Reading mutations on an 89-residue minibinder against a Leptospira NTF2-family protein

The target is a nuclear transport factor 2 family protein from Leptospira, and the sequence below may be only one domain of it. The site poses a mixed chemical problem. Its strands present a greasy surface built from the target's Val46, Ile48, Phe55, Met101, Phe103 and Val123, while charged and polar groups sit around it: Glu52 and Ser53 in one loop, Lys70 in another, Asn99 in a third, and Lys127 on a strand. A binder has to cover the greasy part without stranding the polar groups. All structures and binding effects described here were computed; none was measured in a laboratory.

Target sequence: MVTDQMNIEGKKKSLEKEFLSIMKNIDERNISEVESKFHNEYADSVYIKGSESVFSSNNSNYIQSLRDGKIGGVRRDVQIHSVDFLDRFGFVLAALESNVMKFQSMYTFYLDQADWKLIKAVVVAEKK

The starting minibinder meets this surface mainly with helix 2 and helix 3. From helix 2, the binder's Leu48 lies against the target's Met101 and Lys127, Asp49 forms a salt bridge with Lys127, and Lys59 forms one with Glu52. From helix 3, the binder's Met81, Leu85 and Tyr88 cover hydrophobic target residues, and Phe89, just past the helix, reaches Val46, Tyr62, Phe103 and Val123.

Starting design: VSLAEAEAAAGAIPGIVKELRKLFQQFEEPTEETKSAEKQDELATRLLDLAMELQRNAKIASSVLSKAEQKKIKAFTNEVMGAVLDRYF

Predicted structure:
Amino acid sequence: MVTDQMNIEGKKKSLEKEFLSIMKNIDERNISEVESKFHNEYADSVYIKGSESVFSSNNSNYIQSLRDGKIGGVRRDVQIHSVDFLDRFGFVLAALESNVMKFQSMYTFYLDQADWKLIKAVVVAEKK
Amino acid sequence: VSLAEAEAAAGAIPGIVKELRKLFQQFEEPTEETKSAEKQDELATRLLDLAMELQRNAKIASSVLSKAEQKKIKAFTNEVMGAVLDRYF
């Protein structure tokens, strides 16, 4: 029990650190750092509250948008609500807030070797 | 939704589209006057508000709009909201 709790606590801290790092690298447009941590199968779905649409992206489109300056470069405050695990998957429930929009998000990471890769995001976005 | 309400909503659409196109250009292609972070945040807020207003009017007007018109309006609102989303997500 103590060993399992220590392993879970260590995995949680590792995932939290990686999540915060990826979010910061997006905001700073550190493109190679972001790209190295995105899983090839990355996909997202974003619902803007009050709209009738769901917006989607994938690994190549997200990274290209970052290269094009369409994504990133805006500071966001991050608050982690919880971290949970299902075998090799880690789930981060977090709130992100910029000047114009706020997000309630579930991020899914896949542990590839010793390396957490972002593989999915499901997001409720809202104008402030 | 009455026919009068639908026709009124349809009548509002061209003005909303015109304002959206103007502000969207300023958002996508900033000038010295519009490139500041504060001005861009203001544009983004206005774009979201107007895009949702356009969507609301198109829904009310749906009985008097052609399918082609509805498709174009949906595509345009998605383009605007998607661009703003990209900036902040």
């Amino acid at each position: 029990m103590v060993t399992d709790q220590m392993n879970i606590e260590g995995k949680k801290k590792s995932l939290e650190k990686e999540f915060l790092s990826i979010m910061k690298n997006i905001d700073e447009r550190n493109i190679s750092e972001v790209e190295s941590k995105f899983h090839n199968e990355y996909a997202d779905s974003v619902y803007i509250k009050g709209s009738e649409s769901v917006f989607s992206s994938n690994n190549s489109n997200y990274i290209q948008s970052l290269r094009d300056g369409k994504i990133g470069g805006v500071r966001r405050d991050v608050q982690i609500h919880s971290v949970d695990f299902l075998d090799r998957f880690g789930f981060v429930l977090a709130a992100l807030e910029s000047n114009v929009m706020k997000f309630q998000s579930m991020y899914t990471f896949y542990l590839d070797q010793a390396d957490w890769k972002l593989i999915k995001a499901v997001v409720v976005a809202e104008k402030k | 939704v009455s026919l009068a309400e639908a026709e009124a909503a349809a009548g509002a659409i061209p003005g909303i589209v015109k304002e959206l196109r103007k502000l969207f250009q300023q958002f996508e292609e900033p000038t010295e006057e519009t490139k500041s972070a504060e001005k861009q945040d203001e544009l983004a807020t206005r774009l979201l508000d107007l895009a949702m207003e356009l969507q609301r009017n198109a829904k009310i007007a749906s009985s008097v709009l052609s399918k082609a018109e509805q498709k174009k309006i949906k595509a345009f609102t998605n383009e605007v909201m998607g661009a703003v989303l990209d900036r902040y997500f």

The first variant carried L48E and D86I, on helix 2 and helix 3 of the binder. It came out far behind the starting design in the prediction. Leu48 had rested on the target's Met101 and Lys127, and Asp86 on Ile71. The model settled on no reliable placement for the variant, so its new contacts can't be read. One plausible cause is the charge that Glu48 brings beside the target's hydrophobic Met101. The starting sequence remained the working design.

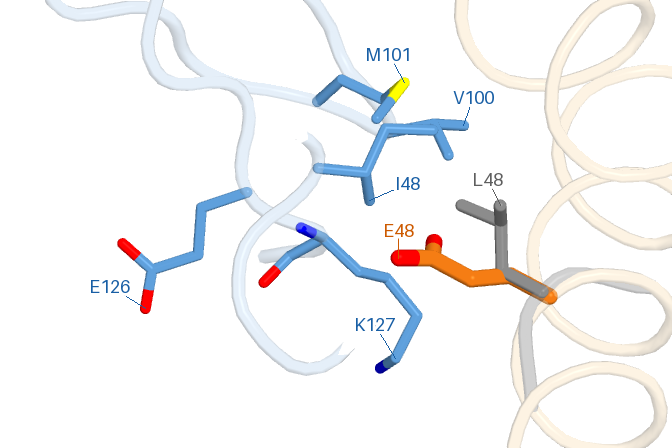
Close-up of L48E laid onto the earlier design's pose, with the old side chain gray, the new one orange and the target's Ile48, Val100, Met101, Glu126 and Lys127 blue. Dashes in these pictures mark polar contacts in a single prediction; only those that persist from model to model count as bonds in the text.

Next came K59I with Y88Q, and the pair was predicted to be strongly deleterious. Lys59 had held a salt bridge with the target's Glu52, and Ile59 made only glancing contact there. Gln88 gained a hydrogen bond to the target's Ser98 and stayed against Val100 and Met101, but lost Val74. The binder's Met81 also lost Phe55. The missing charge pair at Glu52 probably contributed, though the two mutations can't be separated. The working design was unchanged.

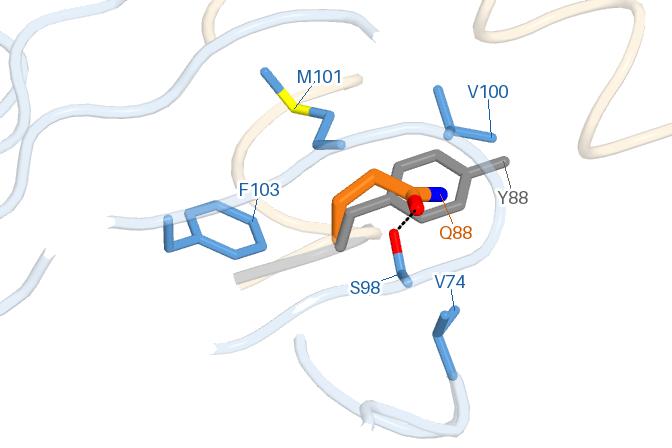
Close-up of Y88Q beside the target's Val74, Ser98, Val100, Met101 and Phe103.

The variant with D49I and Y88F was expected to reduce affinity, by a clear margin. The binder's Asp49 had both touched the target's Lys127 and formed a salt bridge with it; Ile49 kept the touch but could not keep the charge pairing. Phe88 rested on the same Val74, Val100 and Met101 as Tyr88 had. The lost salt bridge is the likelier reason, but removing the Tyr88 hydroxyl may have mattered too. The variant was set aside.

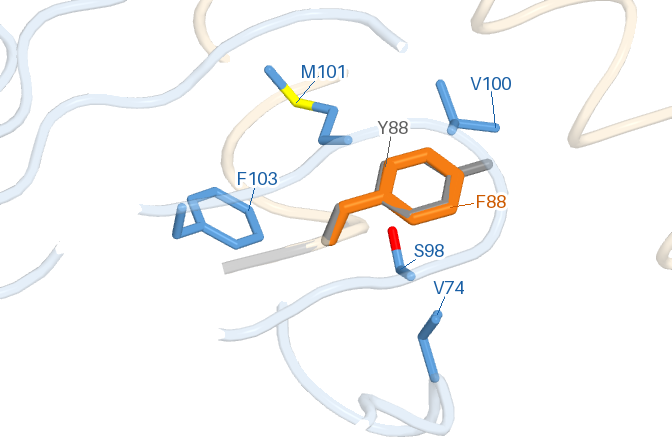
Close-up of Y88F beside the target's Val74, Ser98, Val100, Met101 and Phe103.

A44Y and M81N were tried together, with a large predicted loss. Ala44, on helix 2, had sat against the target's Val100, whereas Tyr44 found no stable partner on the target. Asn81 kept Phe55 and picked up Ile48, but gave up Ser51. New contacts from the binder's Met52 and Gln55 to Gly50 did not make up the difference. Perhaps Tyr was simply too bulky for a place that had held Ala. The working design stood.

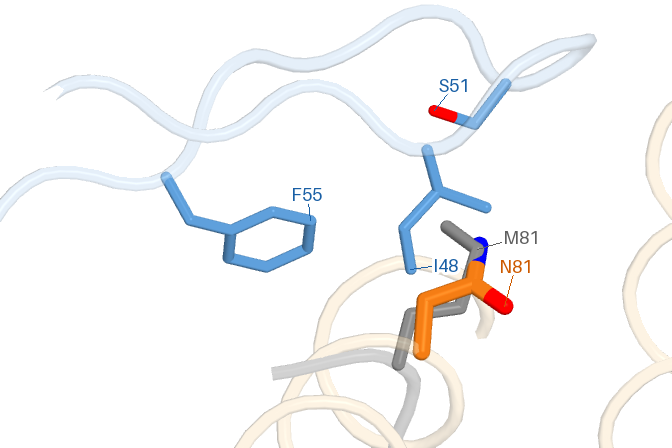
Close-up of M81N beside the target's Ile48, Ser51 and Phe55.

L48I and M81I swapped hydrophobic residues for other hydrophobic residues, and this variant came out far behind in the prediction. Ile48 of the binder kept the target's Lys127 but lost Met101. Ile81 kept Phe55 and traded Ser51 for Ile48 of the target. Nearby, the binder's Gln55 and Lys59 both lost their contacts with Glu52. Since greasiness was preserved, side-chain shape may be what counted. Neither mutation was carried forward.

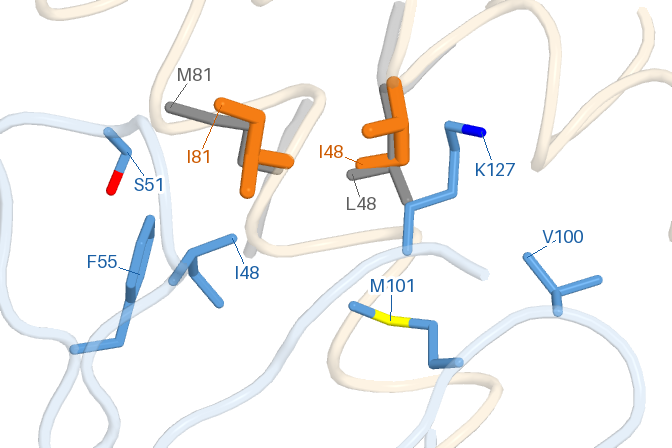
Close-up of M81I and L48I beside the target's Ile48, Ser51, Phe55, Val100, Met101 and Lys127.

D49G joined Y88F in the following variant, a predicted loss of plain size. Phe88 again covered the target's Val74, Val100 and Met101, as Tyr88 had. Gly49 has no side chain to offer, and the salt bridge with the target's Lys127 disappeared, leaving little contact there. The binder gained a hydrogen bond from Gln55 to Ser53 and a contact from Leu85 to Met101, yet the balance was still unfavorable. As with D49I, losing the negative charge is a reasonable suspect. The working design stayed put.

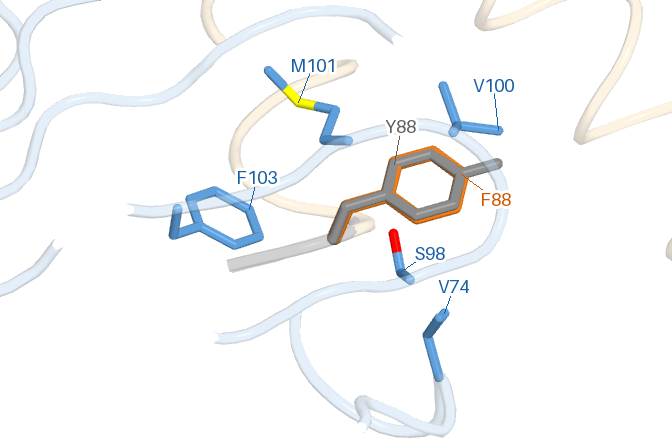
Close-up of Y88F, from the variant with D49G, beside the target's Val74, Ser98, Val100, Met101 and Phe103.

With D41S and D86E, the variant was predicted to be deleterious, though not drastically. Ser41 kept the hydrogen bond that Asp41 had made to the target's Asn99 but lost contact with Val100. Glu86 actually reached further than Asp86, adding a hydrogen bond to Ser65 and contact with Lys70 while keeping Ile71. The binder's Phe89 lost its backbone hydrogen bond to Arg76. The contacts point both ways and don't settle which change did the harm. The variant was dropped.

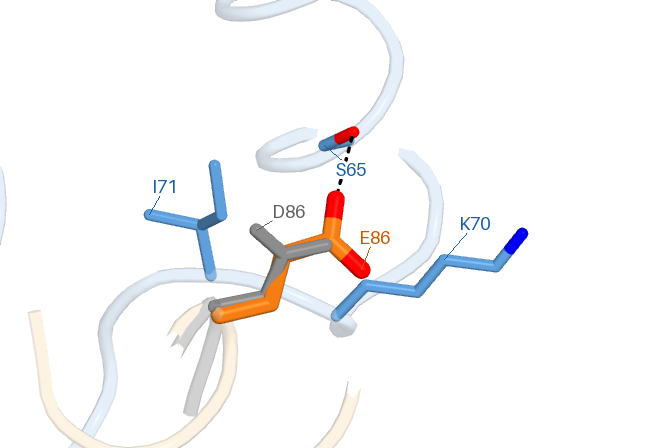
Close-up of D86E beside the target's Ser65, Lys70 and Ile71.

N78D and F89N, both toward the end of the binder, were predicted to be about neutral as a pair. Asp78 kept the hydrogen bond to the target's Ser53, and the binder's Lys74 gained one to the same residue. Asn89 held only Phe103, losing Val46, Tyr62, Val123 and the backbone hydrogen bond to Arg76. Contacts from Gln55 and Lys59 to Glu52, and from Met81 to Phe55, also went. So many losses would suggest a worse result, and the contacts don't explain why it was level. The working design was kept.

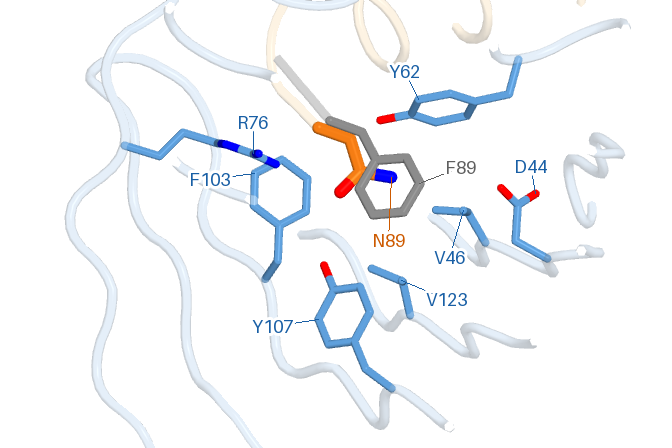
Close-up of F89N beside the target's Asp44, Val46, Tyr62, Arg76, Phe103, Tyr107 and Val123.

D49K and Y88L gave a large predicted loss. Asp49 had been paired with the target's Lys127, and Tyr88 had covered Val74, Val100 and Met101. The variant had no trustworthy modelled pose, so its contacts can't be compared. Lys49 would place like charge near Lys127, and that repulsion is a plausible cause. Nothing was carried over.

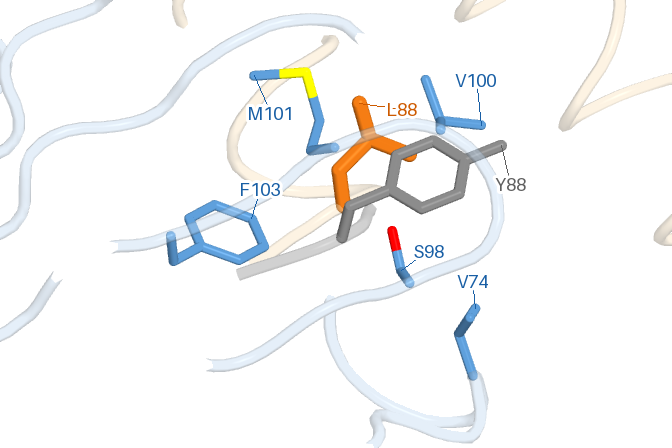
Close-up of Y88L beside the target's Val74, Ser98, Val100, Met101 and Phe103.

The variant with D41N and F89I landed level with the working design in the prediction. Asn41 stayed on the target's Val100 but lost the hydrogen bond to Asn99. Ile89 kept Val46, Phe103 and the backbone hydrogen bond to Arg76, while losing Tyr62 and Val123. Elsewhere the binder gained a hydrogen bond from Gln55 to Ser53, another from the Tyr88 backbone to Ser98, and contact between Leu85 and Met101, as Tyr88 let go of Val74. Gains and losses may have roughly cancelled. The working design did not change.

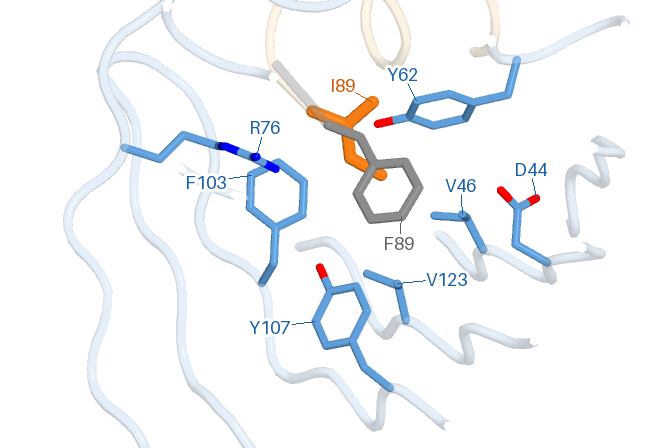
Close-up of F89I beside the target's Asp44, Val46, Tyr62, Arg76, Phe103, Tyr107 and Val123.

T45S was then paired with N78D, and the variant was predicted to be beneficial. Thr45, on helix 2, had made only slight contact with the target's Val100 and Lys127; Ser45 formed a hydrogen bond to Lys127. Asp78 kept the bond to Ser53, which the binder's Lys74 now shared, and the Phe89 backbone gained a hydrogen bond to Tyr62. Better polar pairing at the rim fits the gain, but the credit can't be divided. Both mutations entered the working design.

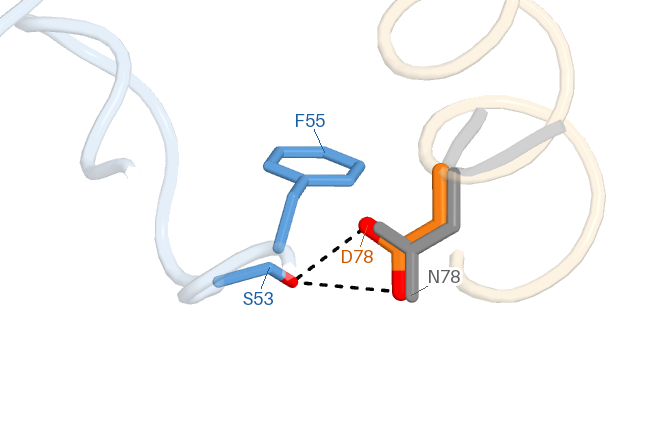
Close-up of N78D beside the target's Ser53 and Phe55.

On that new background, L85D and D86G came out behind in the prediction. Leu85 had lain against the target's Val46, Ile48 and Phe55; Asp85 touched Ile48 and Met101 instead. Gly86 left only faint contact where Asp86 had met Ile71. The binder's Asp78 gained Phe55, while Phe89 lost its backbone bond to Tyr62. A charged side chain on a hydrophobic patch is the probable weakness. The working design kept Leu85 and Asp86.

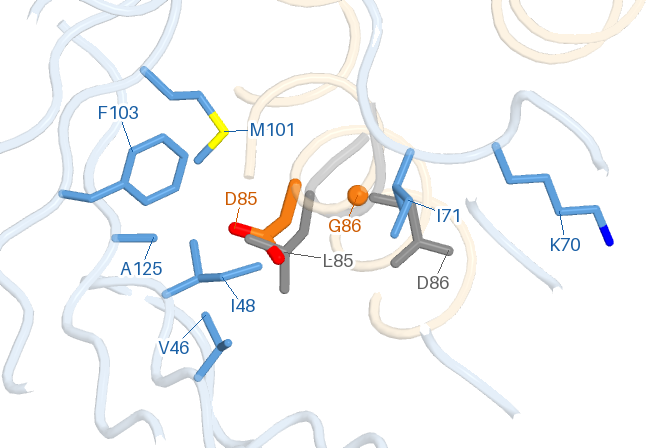
Close-up of L85D and D86G beside the target's Val46, Ile48, Lys70, Ile71, Met101, Phe103 and Ala125.

E29D and R56D were expected to enhance affinity, a clear predicted gain. Neither position, one in a loop and the other on helix 2, had a stable target contact before or after. R56D does turn a positive charge negative, but the contacts don't explain the improvement. Both mutations joined the working design.

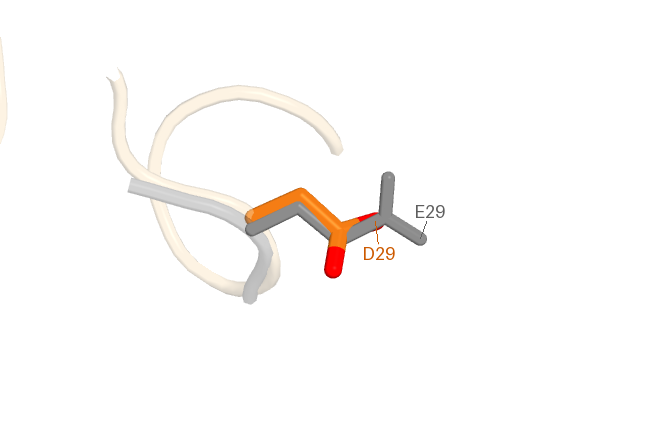
Close-up of E29D, with no target residue close enough to be drawn.

I60R and A61G, at the neighboring positions 60 and 61 of helix 2, were predicted to be neutral together. None of the old or new side chains held a steady contact with the target, which is consistent with a small effect on binding. The working design went on without them.

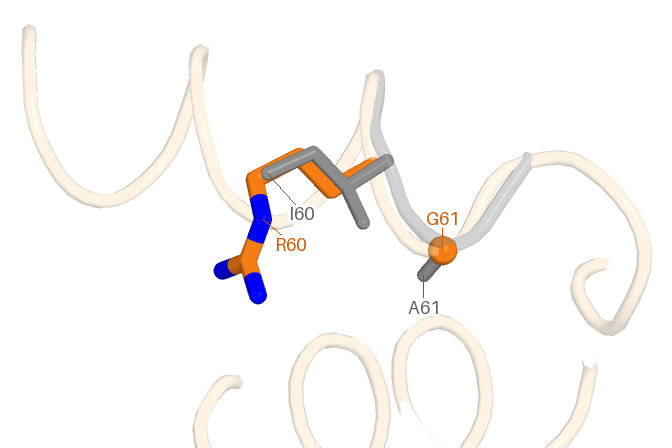
Close-up of I60R and A61G, with no target residue close enough to be drawn.

Q55R with M81R was a predicted loss. Gln55 had used its side chain to hydrogen-bond the target's backbone at Gly50 and Glu52; Arg55 replaced this with a salt bridge to Glu52. Arg81 bonded to the Gly50 backbone and stayed on Ser51, but lost Phe55, and the binder's Met52 lost Ser51. Charged Arg is a poor substitute for Met beside Phe55, which may explain part of the loss. The variant was not adopted.

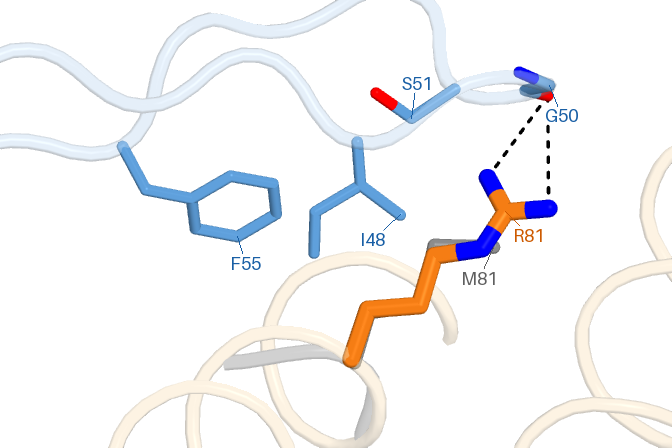
Close-up of M81R beside the target's Ile48, Gly50, Ser51 and Phe55.

A44M and D49Y together fell far behind in the prediction. Ala44 had rested on the target's Val100, and Asp49 had held its salt bridge with Lys127. With no dependable pose for the variant, the new contacts are unknown. Tyr49 carries no negative charge to pair with Lys127, a likely handicap. The working design remained.

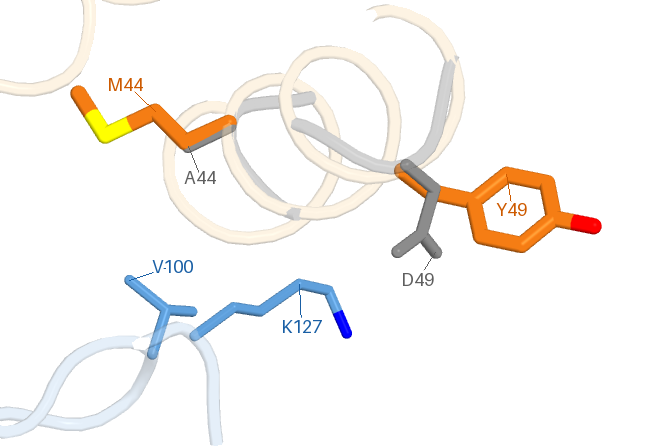
Close-up of D49Y and A44M beside the target's Val100 and Lys127.

R87E and Y88D, adjacent on helix 3, were predicted to be severely deleterious. Arg87 had lain on the target's Val74, where Glu87 made only weak contact. Asp88 bonded to Ser98 and touched Met101, but lost the Val74, Val100 and Phe103 contacts of Tyr88. Exchanging a large aromatic ring for a small charged group probably uncovered too much hydrophobic surface. The working design was retained.

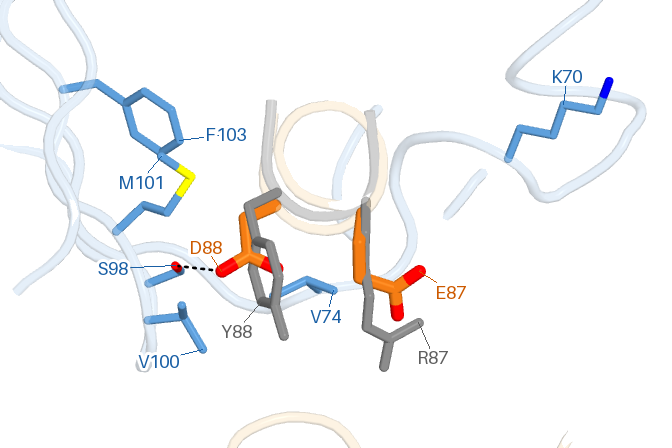
Close-up of Y88D and R87E beside the target's Lys70, Val74, Ser98, Val100, Met101 and Phe103.

The best design overall therefore carries T45S, N78D, E29D and R56D, and its prediction stands far ahead of the starting one.

Final design: VSLAEAEAAAGAIPGIVKELRKLFQQFEDPTEETKSAEKQDELASRLLDLAMELQDNAKIASSVLSKAEQKKIKAFTDEVMGAVLDRYF

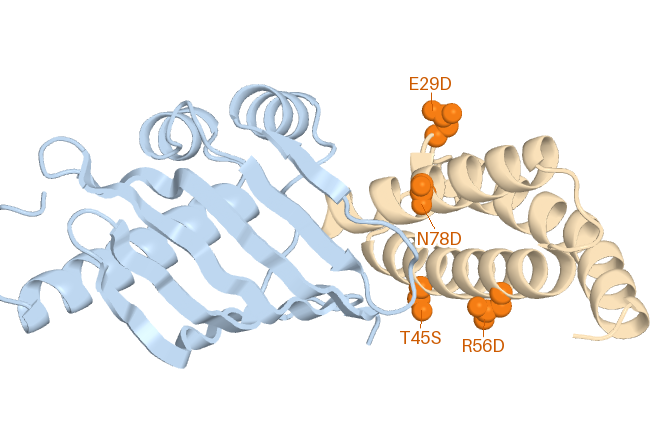
The whole final complex, with the target pale blue, the binder pale orange and the side chains that differ from the start shown as orange spheres.

What does this target want from a binder? The predictions favor a hydrophobic center with well-matched charges around it. At the binder's position 85, Leu suits the target's Val46, Ile48 and Phe55. Leu48 and Met81 look particular about shape as well as greasiness, since variants with Ile, or with polar or charged replacements, all fell behind. Tyr88 is best left alone: Phe, Leu, Gln and Asp each appeared in losing variants, always with a second mutation. Ala44 should probably stay small. Phe89 looks more tolerant, as variants with Asn or Ile there came out level.

Around the edge, the predictions favor a negative charge at position 49 facing the target's Lys127; Ile, Gly, Lys and Tyr all came with losses, though never alone. Lys59 suits Glu52, and Ser45 and Asp78 offer polar partners to Lys127 and Ser53. Avoid placing charge on the greasy strands or removing the partners of Lys127 and Glu52. The gain from E29D and R56D is a reminder that residues away from the interface can shift a prediction for reasons the contacts don't show.